Single substitutions in a minibinder against an ArnR1-like winged helix-turn-helix domain

Target, an ArnR1-like winged helix-turn-helix domain-containing protein from a Nitrososphaerota archaeon: MSNESEKIGDKFLQKLYEKTVNNEVENIDRYEIGKEVGLLNDQTDHIVNELTSDGYVKKIDGTKIYLTDDGIKRAKI

Starting binder, 73 residues: NNESEEERRERLNEALVRILRALREGGRSSEEAKRLKRKIRAAVEAGELDRLREIARENPEIEPLLEELIASQ

Predicted structure:
């Protein structure tokens, strides 16, 4: 049993999927997601920057984010 | 097609979120976008593909997204 297969980025994407796609909501505050996966705001910003750079997330309206099509595919793994 | 009911619902939710976002980016108010989204969901649930095509013709900003949705039905 390896805990290494799960990364905080994948947990973040999975929660983002739950809070947006499952609820038919356009976007959500990144800090709401960060809080639910146990991240401080600075940690959340770092993860969002990495996920944005990887093409999984886009930023909108200040602190809000949403999943790209690639992000949706990644979140469902 | 062996897609489960849950997978089909997820696919529909994903399509509707993309449509809602496109409507808001195109300048529609949140209320207008949500109303059109509900209209689209109702047509999908009723299997009314001709109605979906009519909605696409009336709303060019989401026509490609609606064509994808129709093709997945």

The site on the target comprises helical residues Tyr17, Thr20, Val21, Asn22, Asp69, Ile72 and Lys76, strand residues Ile60, Tyr66 and Leu67, and loop residues Glu24, Val25, Glu26, Asn27 and Thr68. All structures and effects on binding described here are computational predictions, not laboratory measurements. Each step makes one binder substitution in the best design so far and is compared with that design.

Step 1. Glutamate 14, in helix 1, is changed to tryptophan. The starting binder has no reliable placement on the target, so the glutamate has no assignable contacts. The substitution is expected to reduce affinity and is dropped. The variant cannot be placed either, leaving the cause unknown.

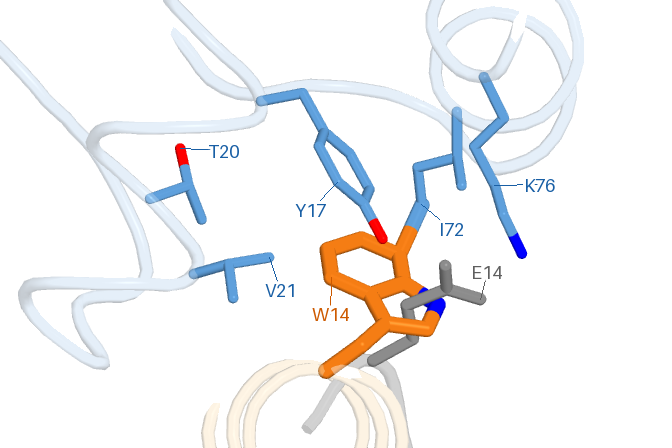
Binder glutamate 14 (gray) to tryptophan (orange), with target Tyr17, Val21, Ile72 and Lys76 (blue). Dashes in these pictures mark polar contacts in a single prediction; a bond that most other predictions lack is treated as absent in the text.

Step 2. Glutamate 14, its partners still undefined, is changed to arginine. Predicted affinity falls, and the glutamate stays. No dependable pose emerges to explain the effect of reversing the charge.

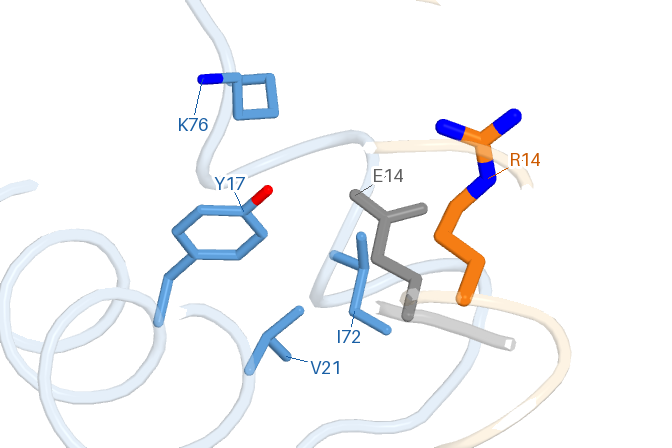
Binder glutamate 14 to arginine, with target Tyr17, Val21, Ile72 and Lys76.

Step 3. Glutamate 14 is changed to methionine in the same unplaced design. This too is expected to reduce affinity and is discarded. Placement remains uncertain with the flexible, nonpolar side chain.

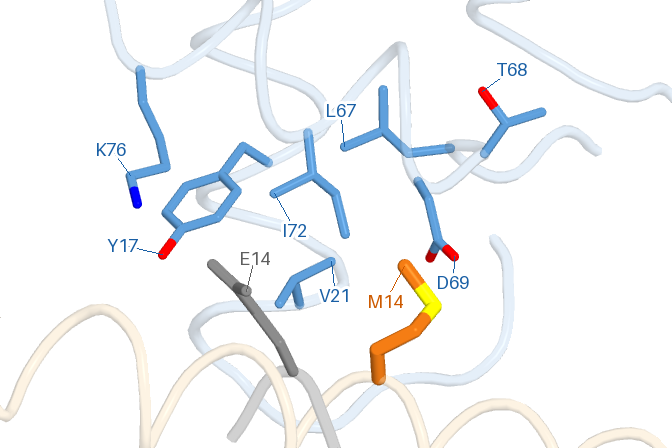
Binder glutamate 14 to methionine, with target residues including Tyr17, Val21, Ile72 and Lys76.

Step 4. Leucine 20, in helix 1 and likewise without assignable contacts, is changed to threonine. Lower affinity is expected, so the starting design stands. There is again no trustworthy pose, although a β-branched residue may suit the helix less well.

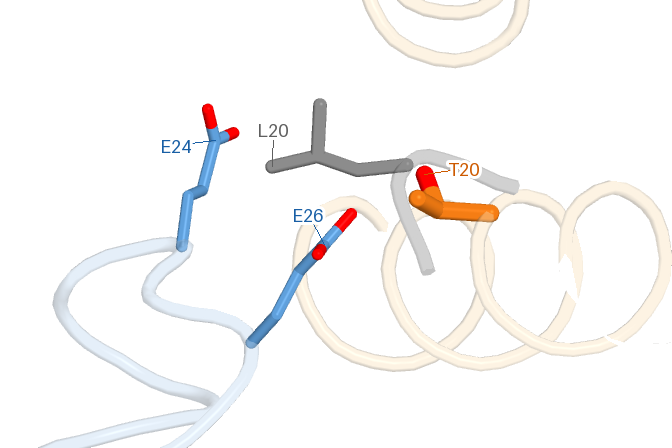
Binder leucine 20 to threonine, with target Glu24 and Glu26.

Step 5. Asparagine 13, in helix 1 with no defined partners, is changed to lysine. The substitution is expected to enhance affinity greatly and is carried forward. The binder now takes a well-defined position, with Lys13 lying against target Val21 and Glu24. Lysine's hydrocarbon stem probably suits the valine and its charge the acidic loop, though no salt bridge is seen. It also favors a helix more than asparagine does.

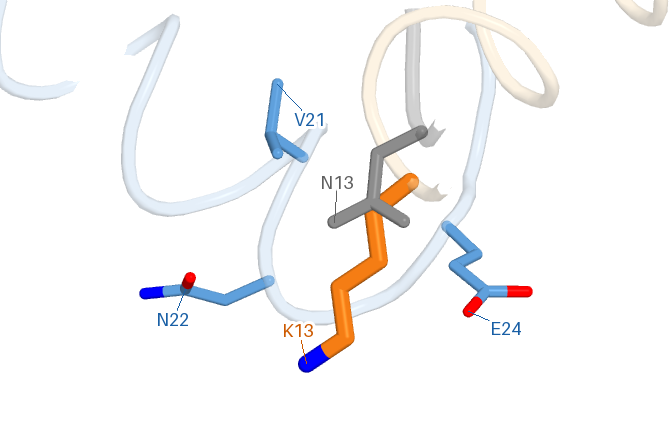
Binder asparagine 13 to lysine, with target Val21, Asn22 and Glu24.

Step 6. Glutamate 54, in helix 3 and making no persistent target contact, is changed to arginine. Predicted affinity is essentially unchanged, and the substitution is not kept. The arginine also fails to engage the target, which may explain the indifference to charge.

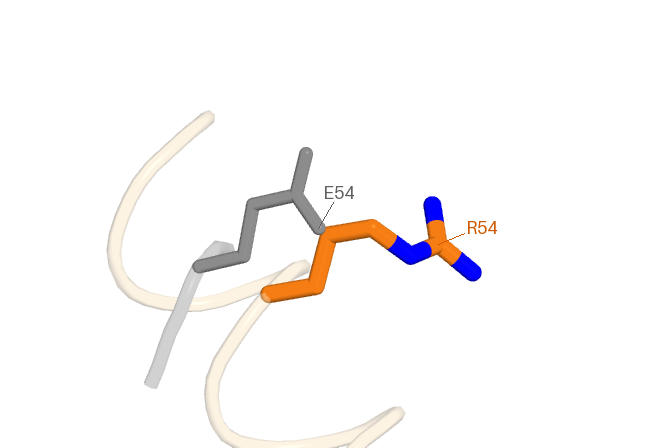
Binder glutamate 54 to arginine, with no target residue near enough to show.

Step 7. Glutamate 14 is changed to aspartate. In the current pose, the glutamate rests against target Tyr17 and Ile72 and forms a salt bridge with Lys76. A large reduction in affinity is expected, and glutamate is retained. The variant can no longer be placed reliably, suggesting that the same charge on a shorter side chain cannot maintain these contacts.

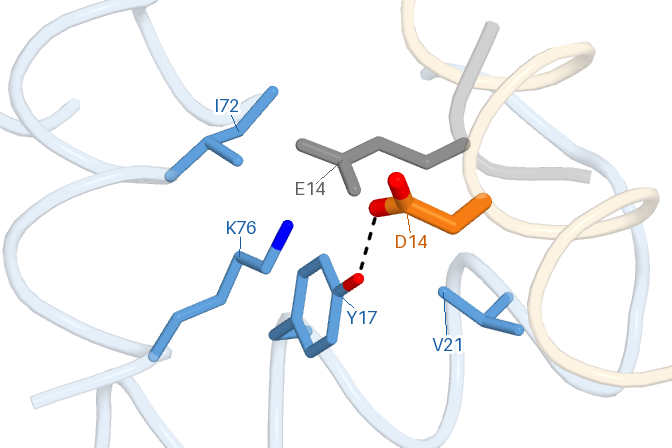
Binder glutamate 14 to aspartate, with target Tyr17, Val21, Ile72 and Lys76.

Step 8. Leucine 20, which touches target Val25, is changed to lysine. This is expected to reduce affinity and is set aside. The lysine lies against target Glu26, forms a salt bridge with it and hydrogen-bonds to the backbone of target Glu24, while binder Lys37 loses its bond to that backbone. The new polar contacts may partly just replace an existing one, at the cost of nonpolar packing.

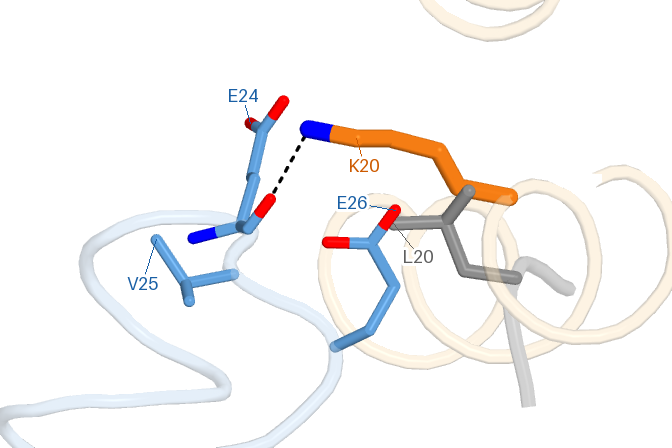
Binder leucine 20 to lysine, with target Glu24, Val25 and Glu26.

Step 9. Arginine 18, in helix 1 and salt-bridged to target Asp69, is changed to tryptophan. Modelled affinity declines, so arginine remains. The ring meets target Ile72, and binder Arg24 gains contact with target Ile60, but binder Glu14, Leu20 and Arg21 part from target Ile72, Val25 and Thr68, respectively. The added bulk apparently does not repay the lost charge pair and disturbed packing.

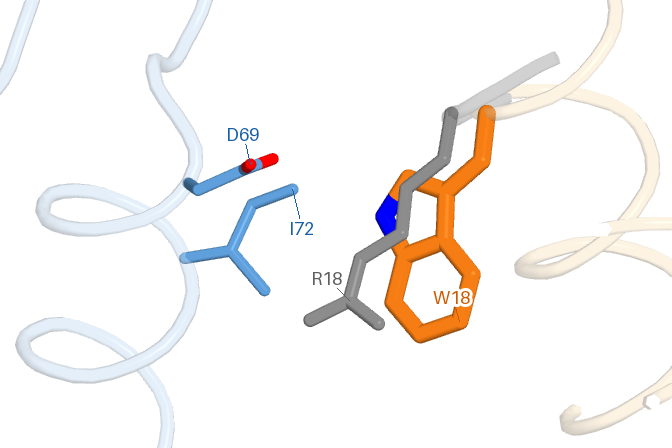
Binder arginine 18 to tryptophan, with target Asp69 and Ile72.

Step 10. Glycine 26, late in helix 1 and without lasting target contact, is changed to alanine. Affinity is expected to be greatly enhanced, and this variant, which also carries Lys13, becomes the best design so far. The alanine stays off the target, but nearby binder Arg24 now reaches target Ile60. Replacing a flexible glycine plausibly steadies this end of the binding helix.

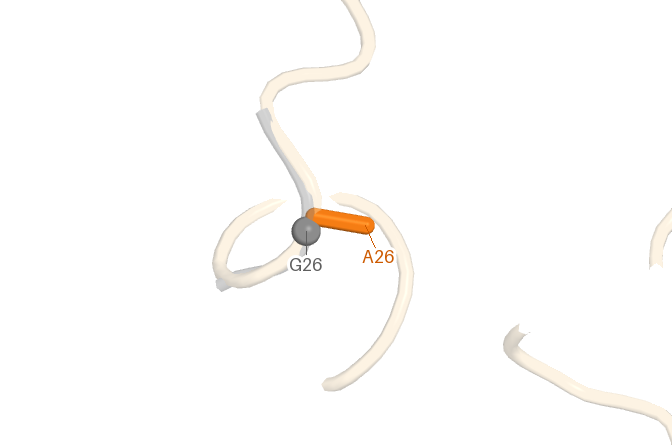
Binder glycine 26 to alanine, with no target residue near enough to show.

Step 11. Proline 64, in helix 4 and not engaging the target, is changed to alanine. The substitution is expected to enhance affinity and joins Lys13 and Ala26. The alanine has no stable target contact either, although binder Glu10 gains packing against target Tyr17. The benefit is probably indirect, since alanine restores a backbone hydrogen-bond donor and may regularize the helix.

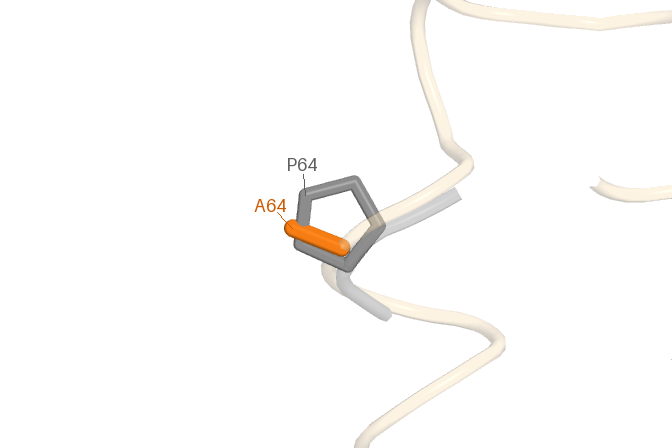
Binder proline 64 to alanine, with no target residue within drawing range.

Step 12. Lysine 34, in helix 2 with no consistent target partner, is changed to glutamate. Little change in affinity is expected, and lysine is kept. Glutamate finds no partner either, so charge here seems to matter little.

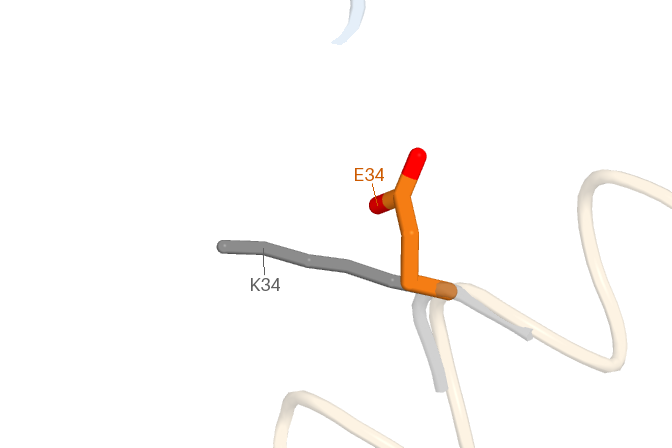
Binder lysine 34 to glutamate, with no target residue within drawing range.

Step 13. Arginine 24, in helix 1, is changed to methionine. The arginine lies across target Glu26, Ile60 and Tyr66 and forms a salt bridge with Glu26. The substitution is expected to reduce affinity sharply and is dropped. Methionine touches the same residues but cannot make the salt bridge, which points to the charge as important. Other contacts also rearrange: binder Val17 and Leu20 leave target Glu26, and binder Glu10 loses its packing against target Tyr17.

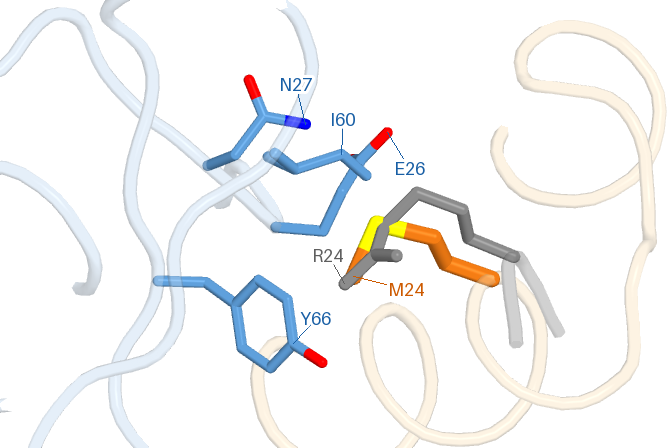
Binder arginine 24 to methionine, with target Glu26, Asn27, Ile60 and Tyr66.

Step 14. Arginine 21, in helix 1, is changed to tyrosine. The arginine contacts target Glu26, Tyr66 and Thr68, hydrogen-bonds to the Leu67 backbone and forms a salt bridge with Asp69. Reduced affinity is predicted, and arginine stays. Tyrosine preserves the backbone bond and the contacts with target Glu26 and Tyr66, but not those with Thr68 and Asp69, while binder Glu25 loses its hydrogen bond to target Tyr66. The ring thus seems to replace only part of what arginine provides.

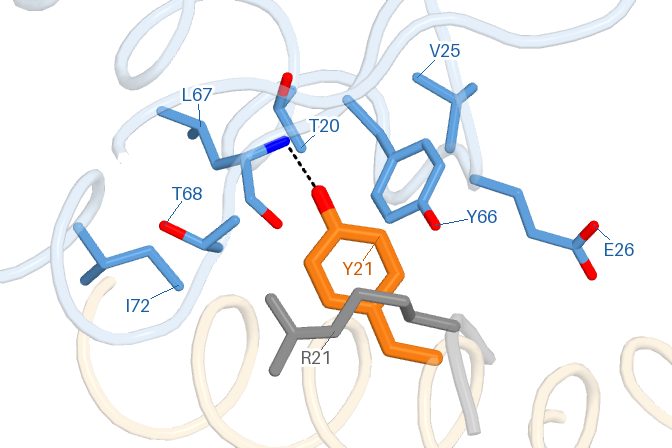
Binder arginine 21 to tyrosine, with target residues including Glu26, Tyr66, Leu67 and Thr68.

Step 15. Arginine 18, now touching target Ile72 as well as pairing with Asp69, is changed to serine. Expected affinity drops steeply, and the variant is discarded. Serine holds no persistent target contact, and despite some gains elsewhere, binder Glu10 and Glu14 lose target Tyr17 and Ile72, respectively. Together with the tryptophan result, this suggests a need for both reach and positive charge.

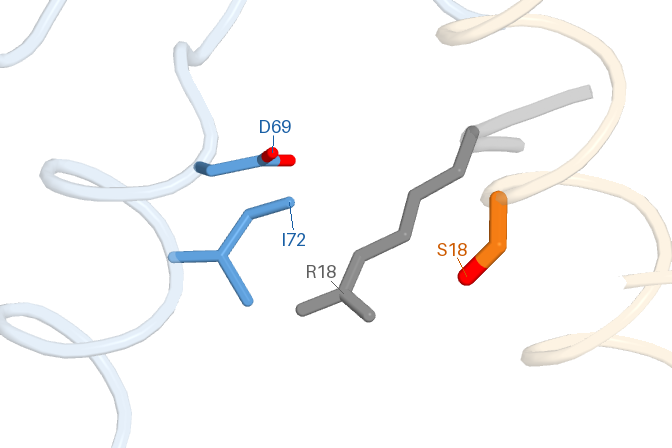
Binder arginine 18 to serine, with target Asp69 and Ile72.

Step 16. Valine 17, in helix 1 and seated against target Glu24, Val25 and Glu26, is changed to arginine. This is expected to reduce affinity greatly, so valine is retained. The binder loses its well-defined placement. Although the target loop is acidic, there is probably too little room against it for so large a side chain.

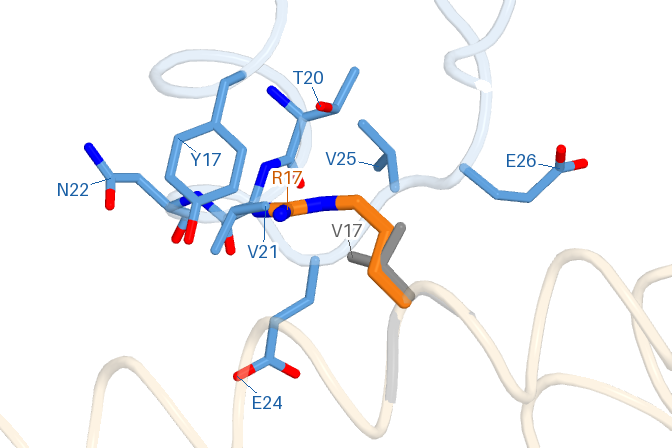
Binder valine 17 to arginine, overlaid on the earlier design's pose, with target residues including Val21, Glu24, Val25 and Glu26.

Step 17. Leucine 20, which now rests against target Glu26, is changed to isoleucine. A large loss of affinity is predicted, and leucine remains. Isoleucine still touches that glutamate, but binder Glu10, Val17 and Arg24 lose packing against target Tyr17, Glu26 and Ile60, respectively. As with threonine, branching near the backbone may perturb the helix or its seating.

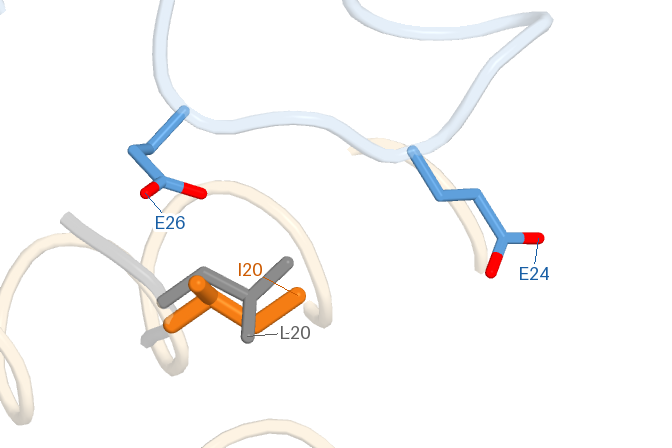
Binder leucine 20 to isoleucine, with target Glu24 and Glu26.

Step 18. Glutamate 14 is changed to aspartate, this time with Ala26 and Ala64 present. The glutamate contacts target Tyr17 and Ile72, hydrogen-bonds to Tyr17 and forms a salt bridge with Lys76. The substitution is expected to reduce affinity strongly and is not adopted. Aspartate keeps both polar interactions but loses the packing. Binder Glu10 and Val17 leave target Tyr17 and Glu26, respectively, and binder Arg18 comes close to the like-charged target Lys76. Glutamate's extra methylene probably supplies both packing and suitable spacing.

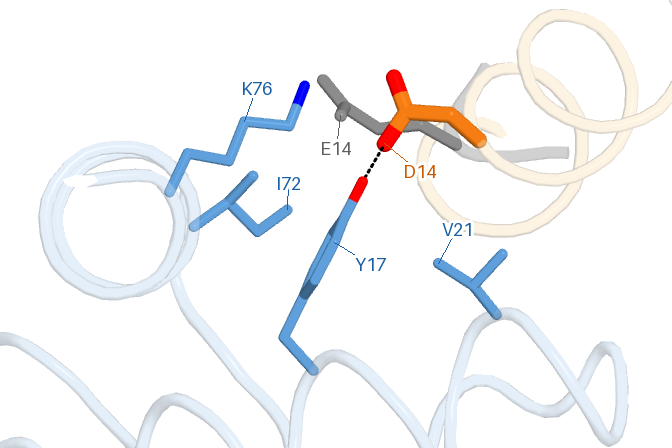
Binder glutamate 14 to aspartate, shown with target Tyr17, Val21, Ile72 and Lys76.

The best design overall combines asparagine 13 to lysine, glycine 26 to alanine and proline 64 to alanine. Its interface is confidently modelled, and its expected affinity is far higher than that of the starting binder.

Final binder: NNESEEERRERLKEALVRILRALREAGRSSEEAKRLKRKIRAAVEAGELDRLREIARENPEIEALLEELIASQ

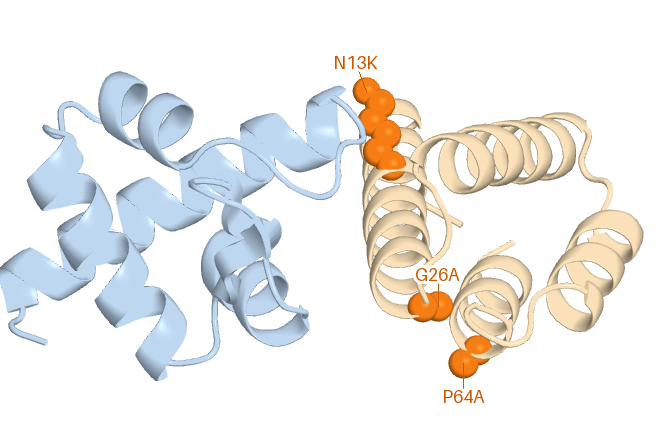
The final complex, with the target pale blue, the binder pale orange and the side chains that differ from the start as orange spheres.

For this target, the predictions favor an interface carried by binder helix 1, with long, basic side chains facing the target's acidic residues. Binder Arg18 and Arg21 pair with target Asp69, binder Arg24 pairs with target Glu26, and binder Lys13 lies over target Val21 and Glu24. Binder position 14 favors glutamate, which packs against target Tyr17 and Ile72 while pairing with Lys76. Against the target's Glu24 to Glu26 loop, the preferred binder residues are a compact valine at 17 and leucine at 20. Further contacts, not probed by substitution, come from binder Glu10 and Glu25, which hydrogen-bond to target Tyr17 and Tyr66, respectively, and from Lys37 and Arg41 in binder helix 2, which pair with target Glu24.

Away from the interface, the predictions favor alanine over the helix-weakening glycine and proline at binder positions 26 and 64, and are indifferent to charge reversal at 34 and 54. They disfavor replacing the arginines at 18, 21 and 24 with neutral residues, shortening Glu14, putting long charged side chains at 17 or 20, and introducing β-branching at 20.